Side-chain substitutions in a nanobody against Vibrio HrsA

A histidine on a strand, set among helices and loops, marks the site examined here on the Vibrio heat-responsive suppressor HrsA. The binder is a 116-residue nanobody.

Target sequence (possibly one domain of the protein): MLSKLFKGLIGGESLPIFNSTHVLMDDSSKTRDEALQFIANELFNRNYISNPDKFLEDLIARESTDSTGFKDGIATPHAKSKQVKNASIWVVRFSNPIPWETMDNSDVQTVIALSIPNKGSENVMKSLIAISRANMKAEFRDILKNAESDTVATEIDRVLGGVI

Starting nanobody: EVQLQASGGGLVQAGGSLRLSCAASRSLEGIGTTGWYRQAPGKQRELVASIRSSGKTDYPDSVKGRFAISRDNAENTVYLQMNSLKPEDTAVYYCNTRNIADEEFWGQGTQVTVSS

The predicted pose of the binder on its target:
């Protein structure tokens, strides 16, 4: 964690929207809001957002308009927020199934989460829509849940190829 | 990018019923909340029914118990059953859907007129 933050500060380089290091395991969260807190904390620690508590509020507010819970253990939590310094996509897998309002009453095993900046977000919004469509396919959902991080990165690149 | 076609409006006497339909150009699964709104002349557009992707519904008090929203995923259609209609229900009714990205898509309106 510190080494990635340190690299961001030293290099001054643009943070990637997604790569294989964005595939994470959350061993402790048991509720939706805990899972969202994990996401906010990770993004803050990696310099993608400026304030984790405010970003969490934005994630919760987005869920309250219509749940991002889908089916087959998948959800797509995201927020368009002034806290977002850099757009990003994350795959988070949970050791504990997470209760979430879903289409099939399944608990969430894996999320694909997005941070969306307020300005210049058109491509990130297209990415969200492309991911939502890919989630209709069982093979895509299986990759998110079970594949190695490099395979996940390859599949995300394929899904987003016309956007990024 | 979702195209919506609202239909089923018309003239009905108070106490009567109408069923509105909102046909979508693509599957409504995984898209998000679909709703019905109405706008009477000189008034602001107001929500009268919504159905979430999970199937949960919501209604304002003014129509609760009289209106029922439902979704048929096989037909890509959302319905609004309006019962016990009153003259104050007279309005243009619009359907709307909100996708995962919070983009809203609106159908053209269908006129409902309730005579006393």
């Amino acid at each position: 964690m510190l080494s990635k933050l340190f690299k961001g500060l030293i290099g001054g380089e643009s943070l990637p929207i997604f790569n294989s290091t964005h595939v994470l395991m959350d061993d402790s969260s048991k509720t939706r809001d805990e899972a969202l807190q994990f996401i906010a904390n990770e993004l803050f620690n990696r310099n993608y957002i400026s304030n984790p508590d405010k970003f969490l509020e934005d994630l919760i507010a987005r869920e309250s308009t219509d749940s991002t819970g889908f089916k087959d253990g998948i959800a797509t939590p995201h927020a368009k927020s002034k806290q977002v310094k850099n757009a990003s996509i994350w795959v988070v897998r949970f050791s504990n199934p997470i209760p979430w309002e879903t289409m099939d009453n399944s608990d969430v095993q894996t999320v694909i989460a997005l941070s969306i900046p307020n300005k210049g977000s058109e491509n990130v919004m297209k990415s969200l829509i492309a991911i939502s469509r890919a989630n209709m396919k069982a093979e895509f959902r299986d990759i998110l849940k079970n594949a190695e991080s490099d395979t996940v990165a390859t599949e995300i690149d394929r899904v987003l190829g016309g956007v990024i | 990018e979702v195209q919506l076609q609202a239909s089923g409006g018309g003239l009905v006497q108070a106490g009567g019923s109408l069923r509105l339909s909102c046909a979508a150009s693509r599957s409504l699964e995984g898209i998000g909340t679909t709703g019905w709104y109405r706008q009477a002349p000189g008034k602001q557009r107001e929500l009268v029914a919504s159905i979430r992707s999970s199937g949960k519904t919501d209604y304002p008090d003014s129509v609760k118990g009289r209106f029922a929203i439902s979704r048929d995923n096989a037909e890509n259609t959302v319905y609004l059953q309006m019962n016990s209609l009153k003259p104050e229900d007279t309005a243009v009714y619009y359907c709307n859907t909100r996708n995962i990205a919070d983009e809203e898509f609106w159908g053209q309106g269908t006129q409902v007129t309730v005579s006393s």

All structures and outcomes are computed by prediction, and none is measured. Numbering is sequential along each chain and follows no antibody scheme. Every substitution is in the binder, and each candidate is compared with the baseline, the best design so far, which changes only where stated.

(1) With R26W and E29M in CDR1 and I100Q and D102E in CDR3, predicted binding suffers. Binder I100 packs on target H78, L128 and S132 and makes backbone hydrogen bonds to R62 and H78, whereas glutamine only grazes the area. W26 leaves target R133, M29 loses the packing on M103, and E102 keeps the salt bridge to R62. Lost packing is a plausible cause.

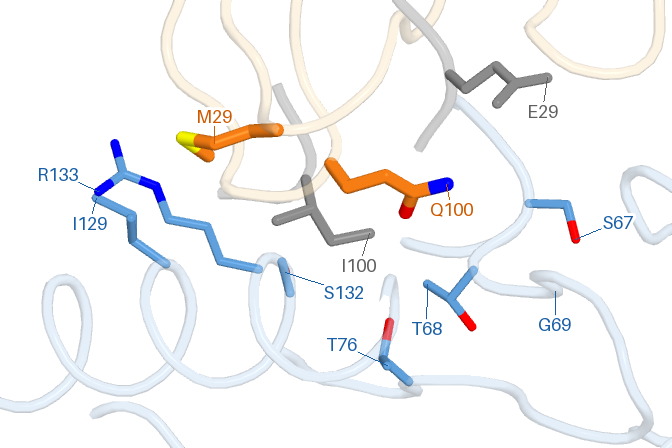
I100Q and E29M near target T68, T76, I129 and S132, with old side chains gray, new ones orange and target residues blue. Each close-up shows one of several predicted models, with close polar atoms joined by dashes; the text counts only contacts that most of the models share.

(2) Applied to the baseline, G30E and G32F in CDR1 are predicted to favor binding. Both glycines make little contact. E30 forms a salt bridge with target R133 and packs on M136, while F32 rests on loop residues S67 and T68. Filling these spaces probably outweighs a lost backbone hydrogen bond from binder T33 to target D66. This becomes the baseline.

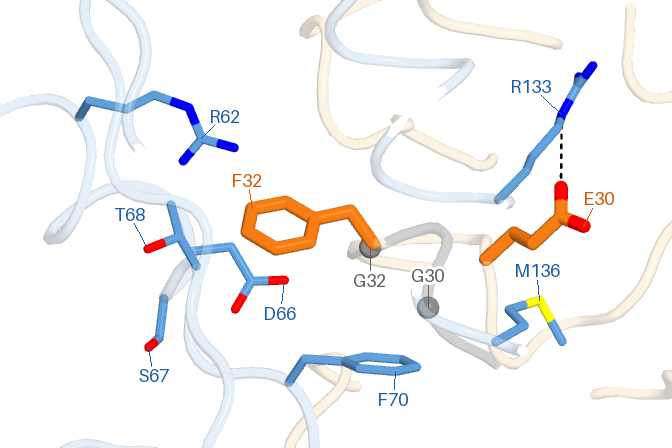
G30E and G32F with target S67, T68, R133 and M136.

(3) Taken together, R26T and E30R in CDR1 and N99H and A101H in CDR3 appear to disfavor modelled binding strongly. No reliable pose emerges. Arginine may repel target R133, the former partner of E30, and histidine may crowd I129, where alanine packs.

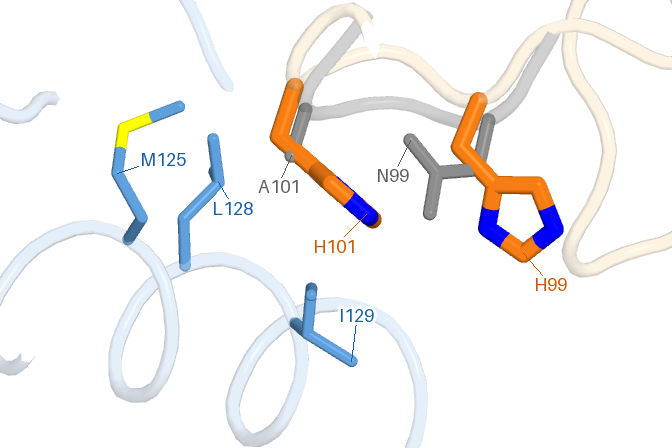
A101H and N99H laid onto the baseline pose, beside target M125, L128 and I129.

(4) With T33R in CDR1 and S53N in CDR2, predicted binding is essentially unaffected. R33 turns a hydrogen bond to target D66 into a salt bridge and bonds to the T65 backbone, while N53 packs on M103 as serine does. Binder R52 trades target E101 and S64 for D66, so gains and losses may cancel. Neither substitution is kept.

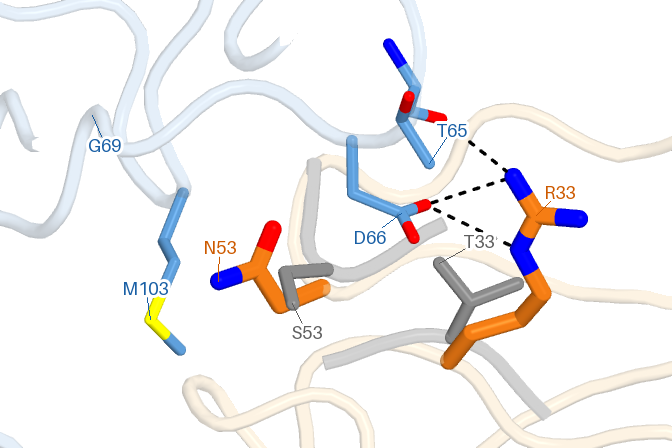
T33R and S53N with target T65, D66 and M103.

(5) Applied to the baseline, E30K, F32D, S53D and the CDR3 substitution E103Y are predicted to disfavor binding sharply. The complex cannot be placed with confidence. Lysine puts positive charge where E30 pairs with target R133, and the aspartates replace residues that pack on S67, T68 and M103. Either change could contribute.

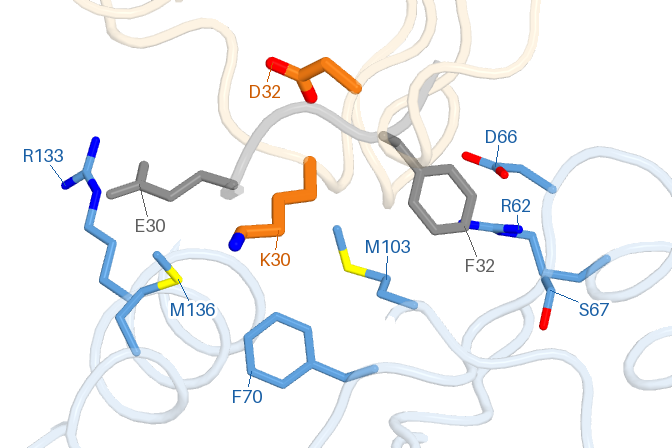
E30K and F32D with target D66, S67, R133 and M136.

(6) As a set, E30Y, S54D, I100L and D102R appear to weaken modelled binding greatly, leaving no dependable pose. Tyrosine cannot form the salt bridge to target R133. Like charges may also clash, since D54 replaces a CDR2 serine bonded to target E101 and R102 replaces an aspartate near R62.

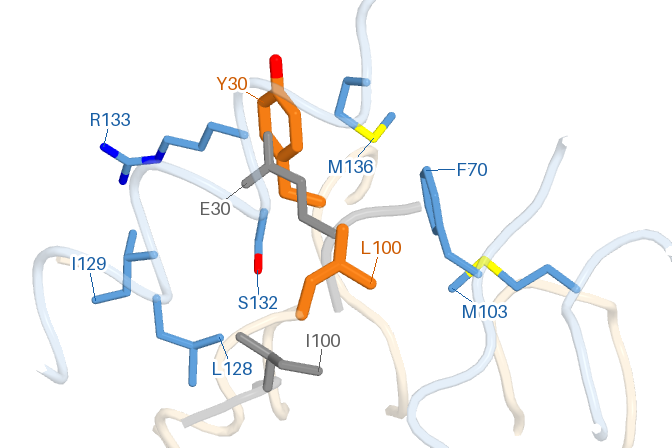
I100L and E30Y with target L128, S132, R133 and M136.

(7) With S27V, E30D, S53D and S54T, predicted binding suffers heavily, and the pose is again uncertain. Aspartate keeps the charge of E30 but may be too short to reach target R133. D53 brings an acid to the M103 contact, near the acidic target E101. These explanations remain tentative.

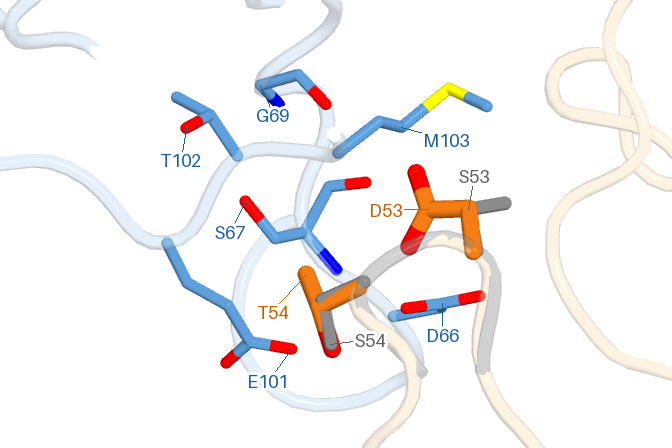
S54T and S53D laid onto the baseline pose, beside target D66, E101, T102 and M103.

(8) Applied to the baseline, E30L, the CDR2 substitution K56R and A101G are predicted to disfavor binding strongly. L30 packs on target S132, R133 and M136 but forfeits the salt bridge. G101 loses alanine's packing on I129, and R56 retains lysine's salt bridge to target E101. The two losses are the likelier causes.

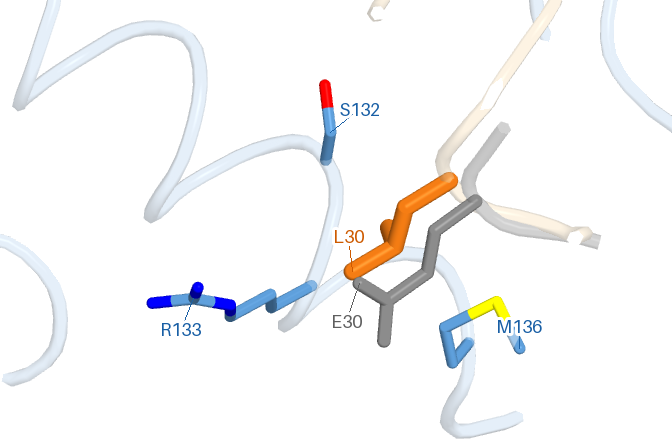
E30L with target S132, R133 and M136.

(9) Taken together, F32Q, T33R and K56R appear to favor modelled binding. Q32 exchanges packing on target S67 and T68 for packing on D66 and a hydrogen bond to the S67 backbone. R33 upgrades its hydrogen bond with D66 to a salt bridge, and binder R52 also turns to D66, while R56 stays paired with target E101. Polar and basic side chains seem to suit this acidic loop. All three carry forward.

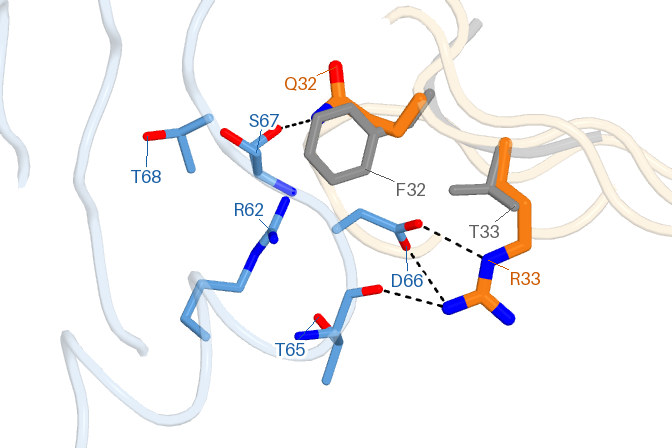
F32Q and T33R with target R62, D66, S67 and T68.

(10) With I31F in CDR1 and R52S, S53N and S54T in CDR2, predicted binding improves. T54 keeps serine's hydrogen bond to target E101 and extends its packing to T102 and M103, plausibly through the added methyl group. N53 still packs on M103, and position 31 has no steady contact before or after. The gain comes although S52 gives up arginine's bonds to target T65 and D66, and binder I100 loses its backbone hydrogen bonds. This is the new baseline.

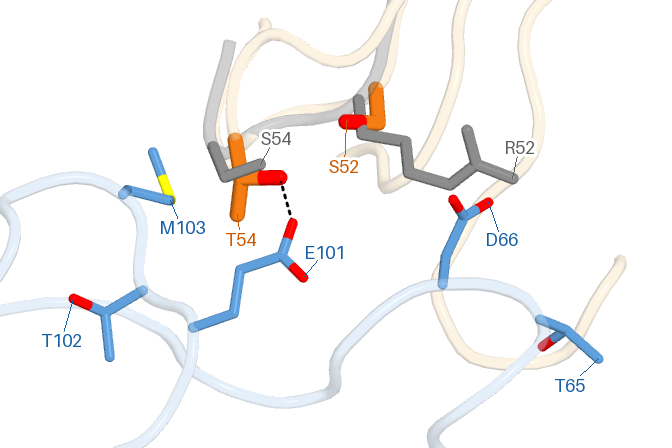
S54T and R52S with target D66, E101, T102 and M103.

(11) Applied to the baseline, E29W, N53V, I100Q and A101L are predicted to disfavor binding sharply. W29 adds packing on target M136 but loses a salt bridge to K71. Q100 trades packing on H78 and L128 for hydrogen bonds to R62, T76, H78 and S132. V53 stays on M103, and L101 spreads from I129 to M125 and L128. The added contacts apparently do not repay those lost.

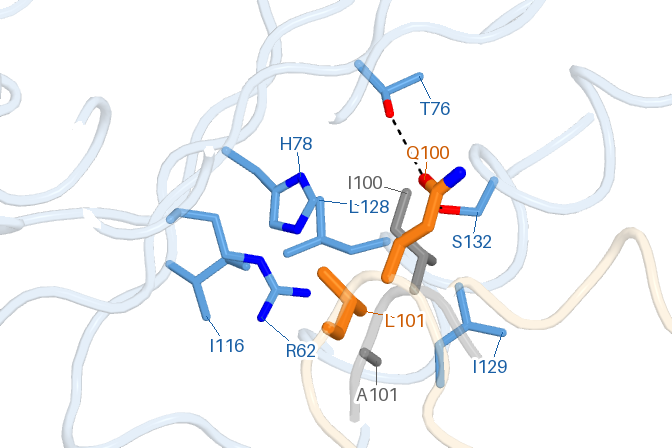
I100Q and A101L with target T76, H78, L128, I129 and S132.

(12) In combination, R33S, T54N and I100L appear to weaken modelled binding greatly. S33 loses the salt bridge to target D66, and N54 keeps the hydrogen bond to E101 but packs only on T102. L100 preserves the packing on H78 and L128 and adds S132, so the visible losses lie in CDR1 and CDR2.

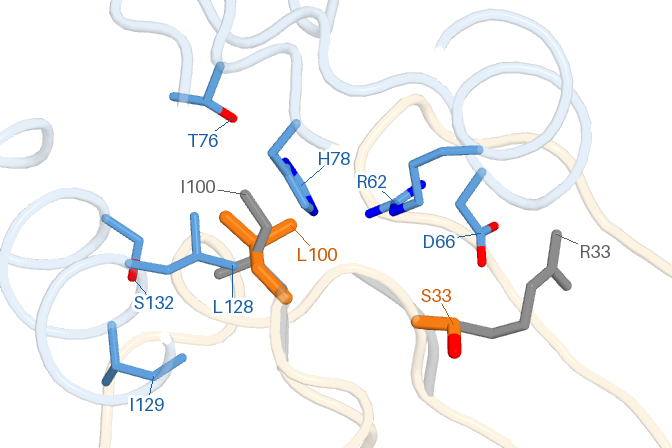
I100L and R33S with target D66, H78, L128 and S132.

(13) With S27G, E29S, N53P and I100T, predicted binding suffers heavily. The pose shifts, and T100 leaves target H78 and L128 to pack on T68 and hydrogen-bond to R62, T76 and S132. S29 loses the salt bridge to K71, which binder E30 takes up at the expense of R133. G27 makes no steady contact, and P53 remains on M103. Losing these anchors may explain the shift.

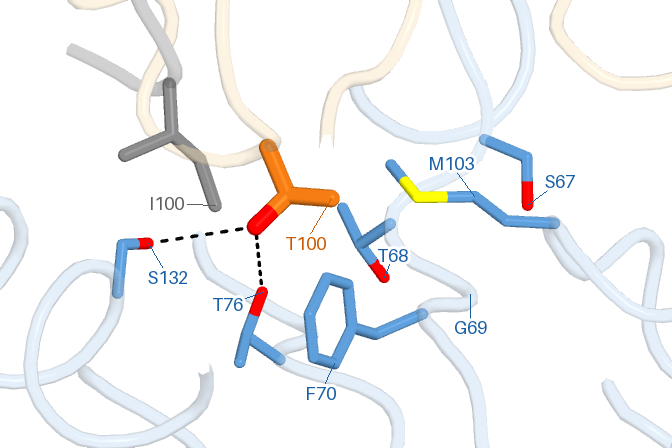
I100T with target T68, T76 and S132.

(14) Applied to the baseline, R26K and the CDR3 substitutions R98Q, N99V and I100L are predicted to disfavor binding strongly. Q98 loses a salt bridge to target D66, and K26 loses the packing on R133. V99 gains packing on I129, and L100 holds H78 and L128 while adding T76. The missing charge pair may matter more than the extra packing.

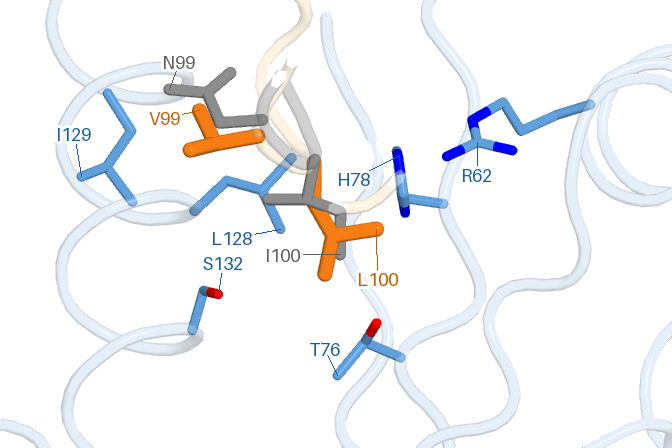
I100L and N99V with target T76, H78, L128 and I129.

(15) Taken together, E30L and T34P in CDR1 appear to disfavor modelled binding. L30 still packs on target R133 and M136, without the salt bridge. Position 34 has no steady contact either way, but proline may distort the loop, since binder Q32 loses its bond to target S67 and R33 its salt bridge to D66.

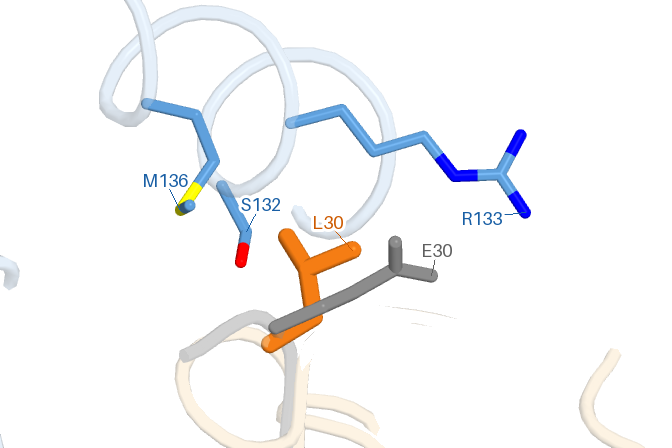
E30L beside target S132, R133 and M136.

(16) With R26K, R33K, R56I and I100P, predicted binding suffers heavily. K33 preserves the salt bridge to target D66, but K26 no longer packs on R133. I56 touches target E101 without pairing with its charge, and P100 keeps L128 but loses H78. These losses probably add up.

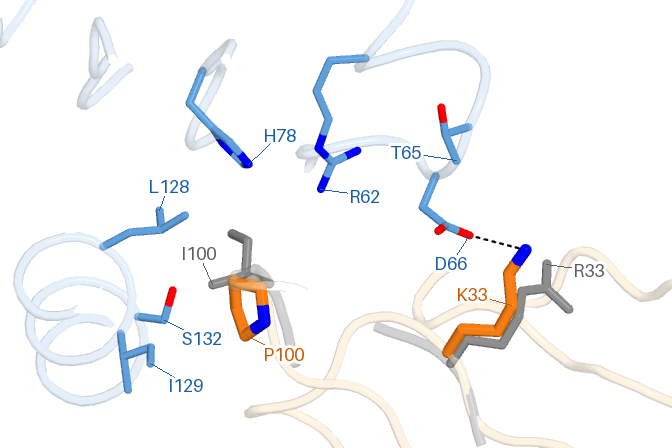
I100P and R33K with target D66, H78 and L128.

(17) Applied to the baseline, R33H and T54N are predicted to disfavor binding. H33 offers target D66 a hydrogen bond in place of a salt bridge. N54 only brushes E101 and T102, where threonine bonds to E101 and packs on both, as well as on M103. Both target loops thus seem more loosely held.

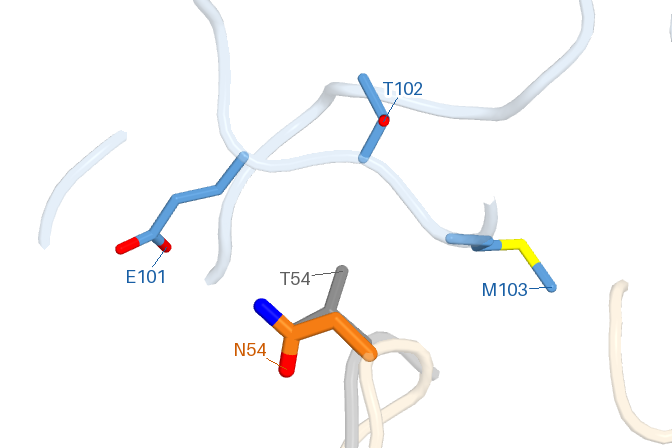
T54N with target E101, T102 and M103.

The best design is candidate 10, which has a confidently modelled interface and is predicted to bind far better than the start. It carries G30E, I31F, G32Q, T33R, R52S, S53N, S54T and K56R.

Final nanobody: EVQLQASGGGLVQAGGSLRLSCAASRSLEEFQRTGWYRQAPGKQRELVASISNTGRTDYPDSVKGRFAISRDNAENTVYLQMNSLKPEDTAVYYCNTRNIADEEFWGQGTQVTVSS

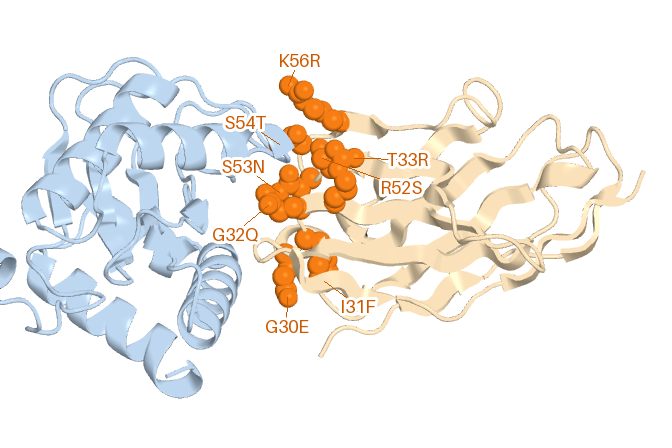
The final complex, with the target pale blue, the binder pale orange and side chains that differ from the start as orange spheres.

No substitution is tested alone, so the preferences of this target are inferred from combinations. In CDR1, the predictions favor glutamate at 30 against target R133 and M136, glutamate at 29 against K71 and M103, and glutamine at 32 bonding to R62 and the S67 backbone. They favor arginines at binder 33 and 98 around target D66. In CDR2, they favor threonine at 54 against the target's E101 to M103 loop, with a basic residue at 56 pairing with E101. In CDR3, they favor isoleucine at 100 on target H78 and L128, and alanine at 101 on I129.

The predictions weigh against removing or reversing these charges, shortening binder E30, and placing aspartate at 53 or asparagine at 54. They also weigh against trading the packing of I100 for polar bonds. Even leucine at that position appears only in candidates with poorer predicted binding, although its contacts do not explain why.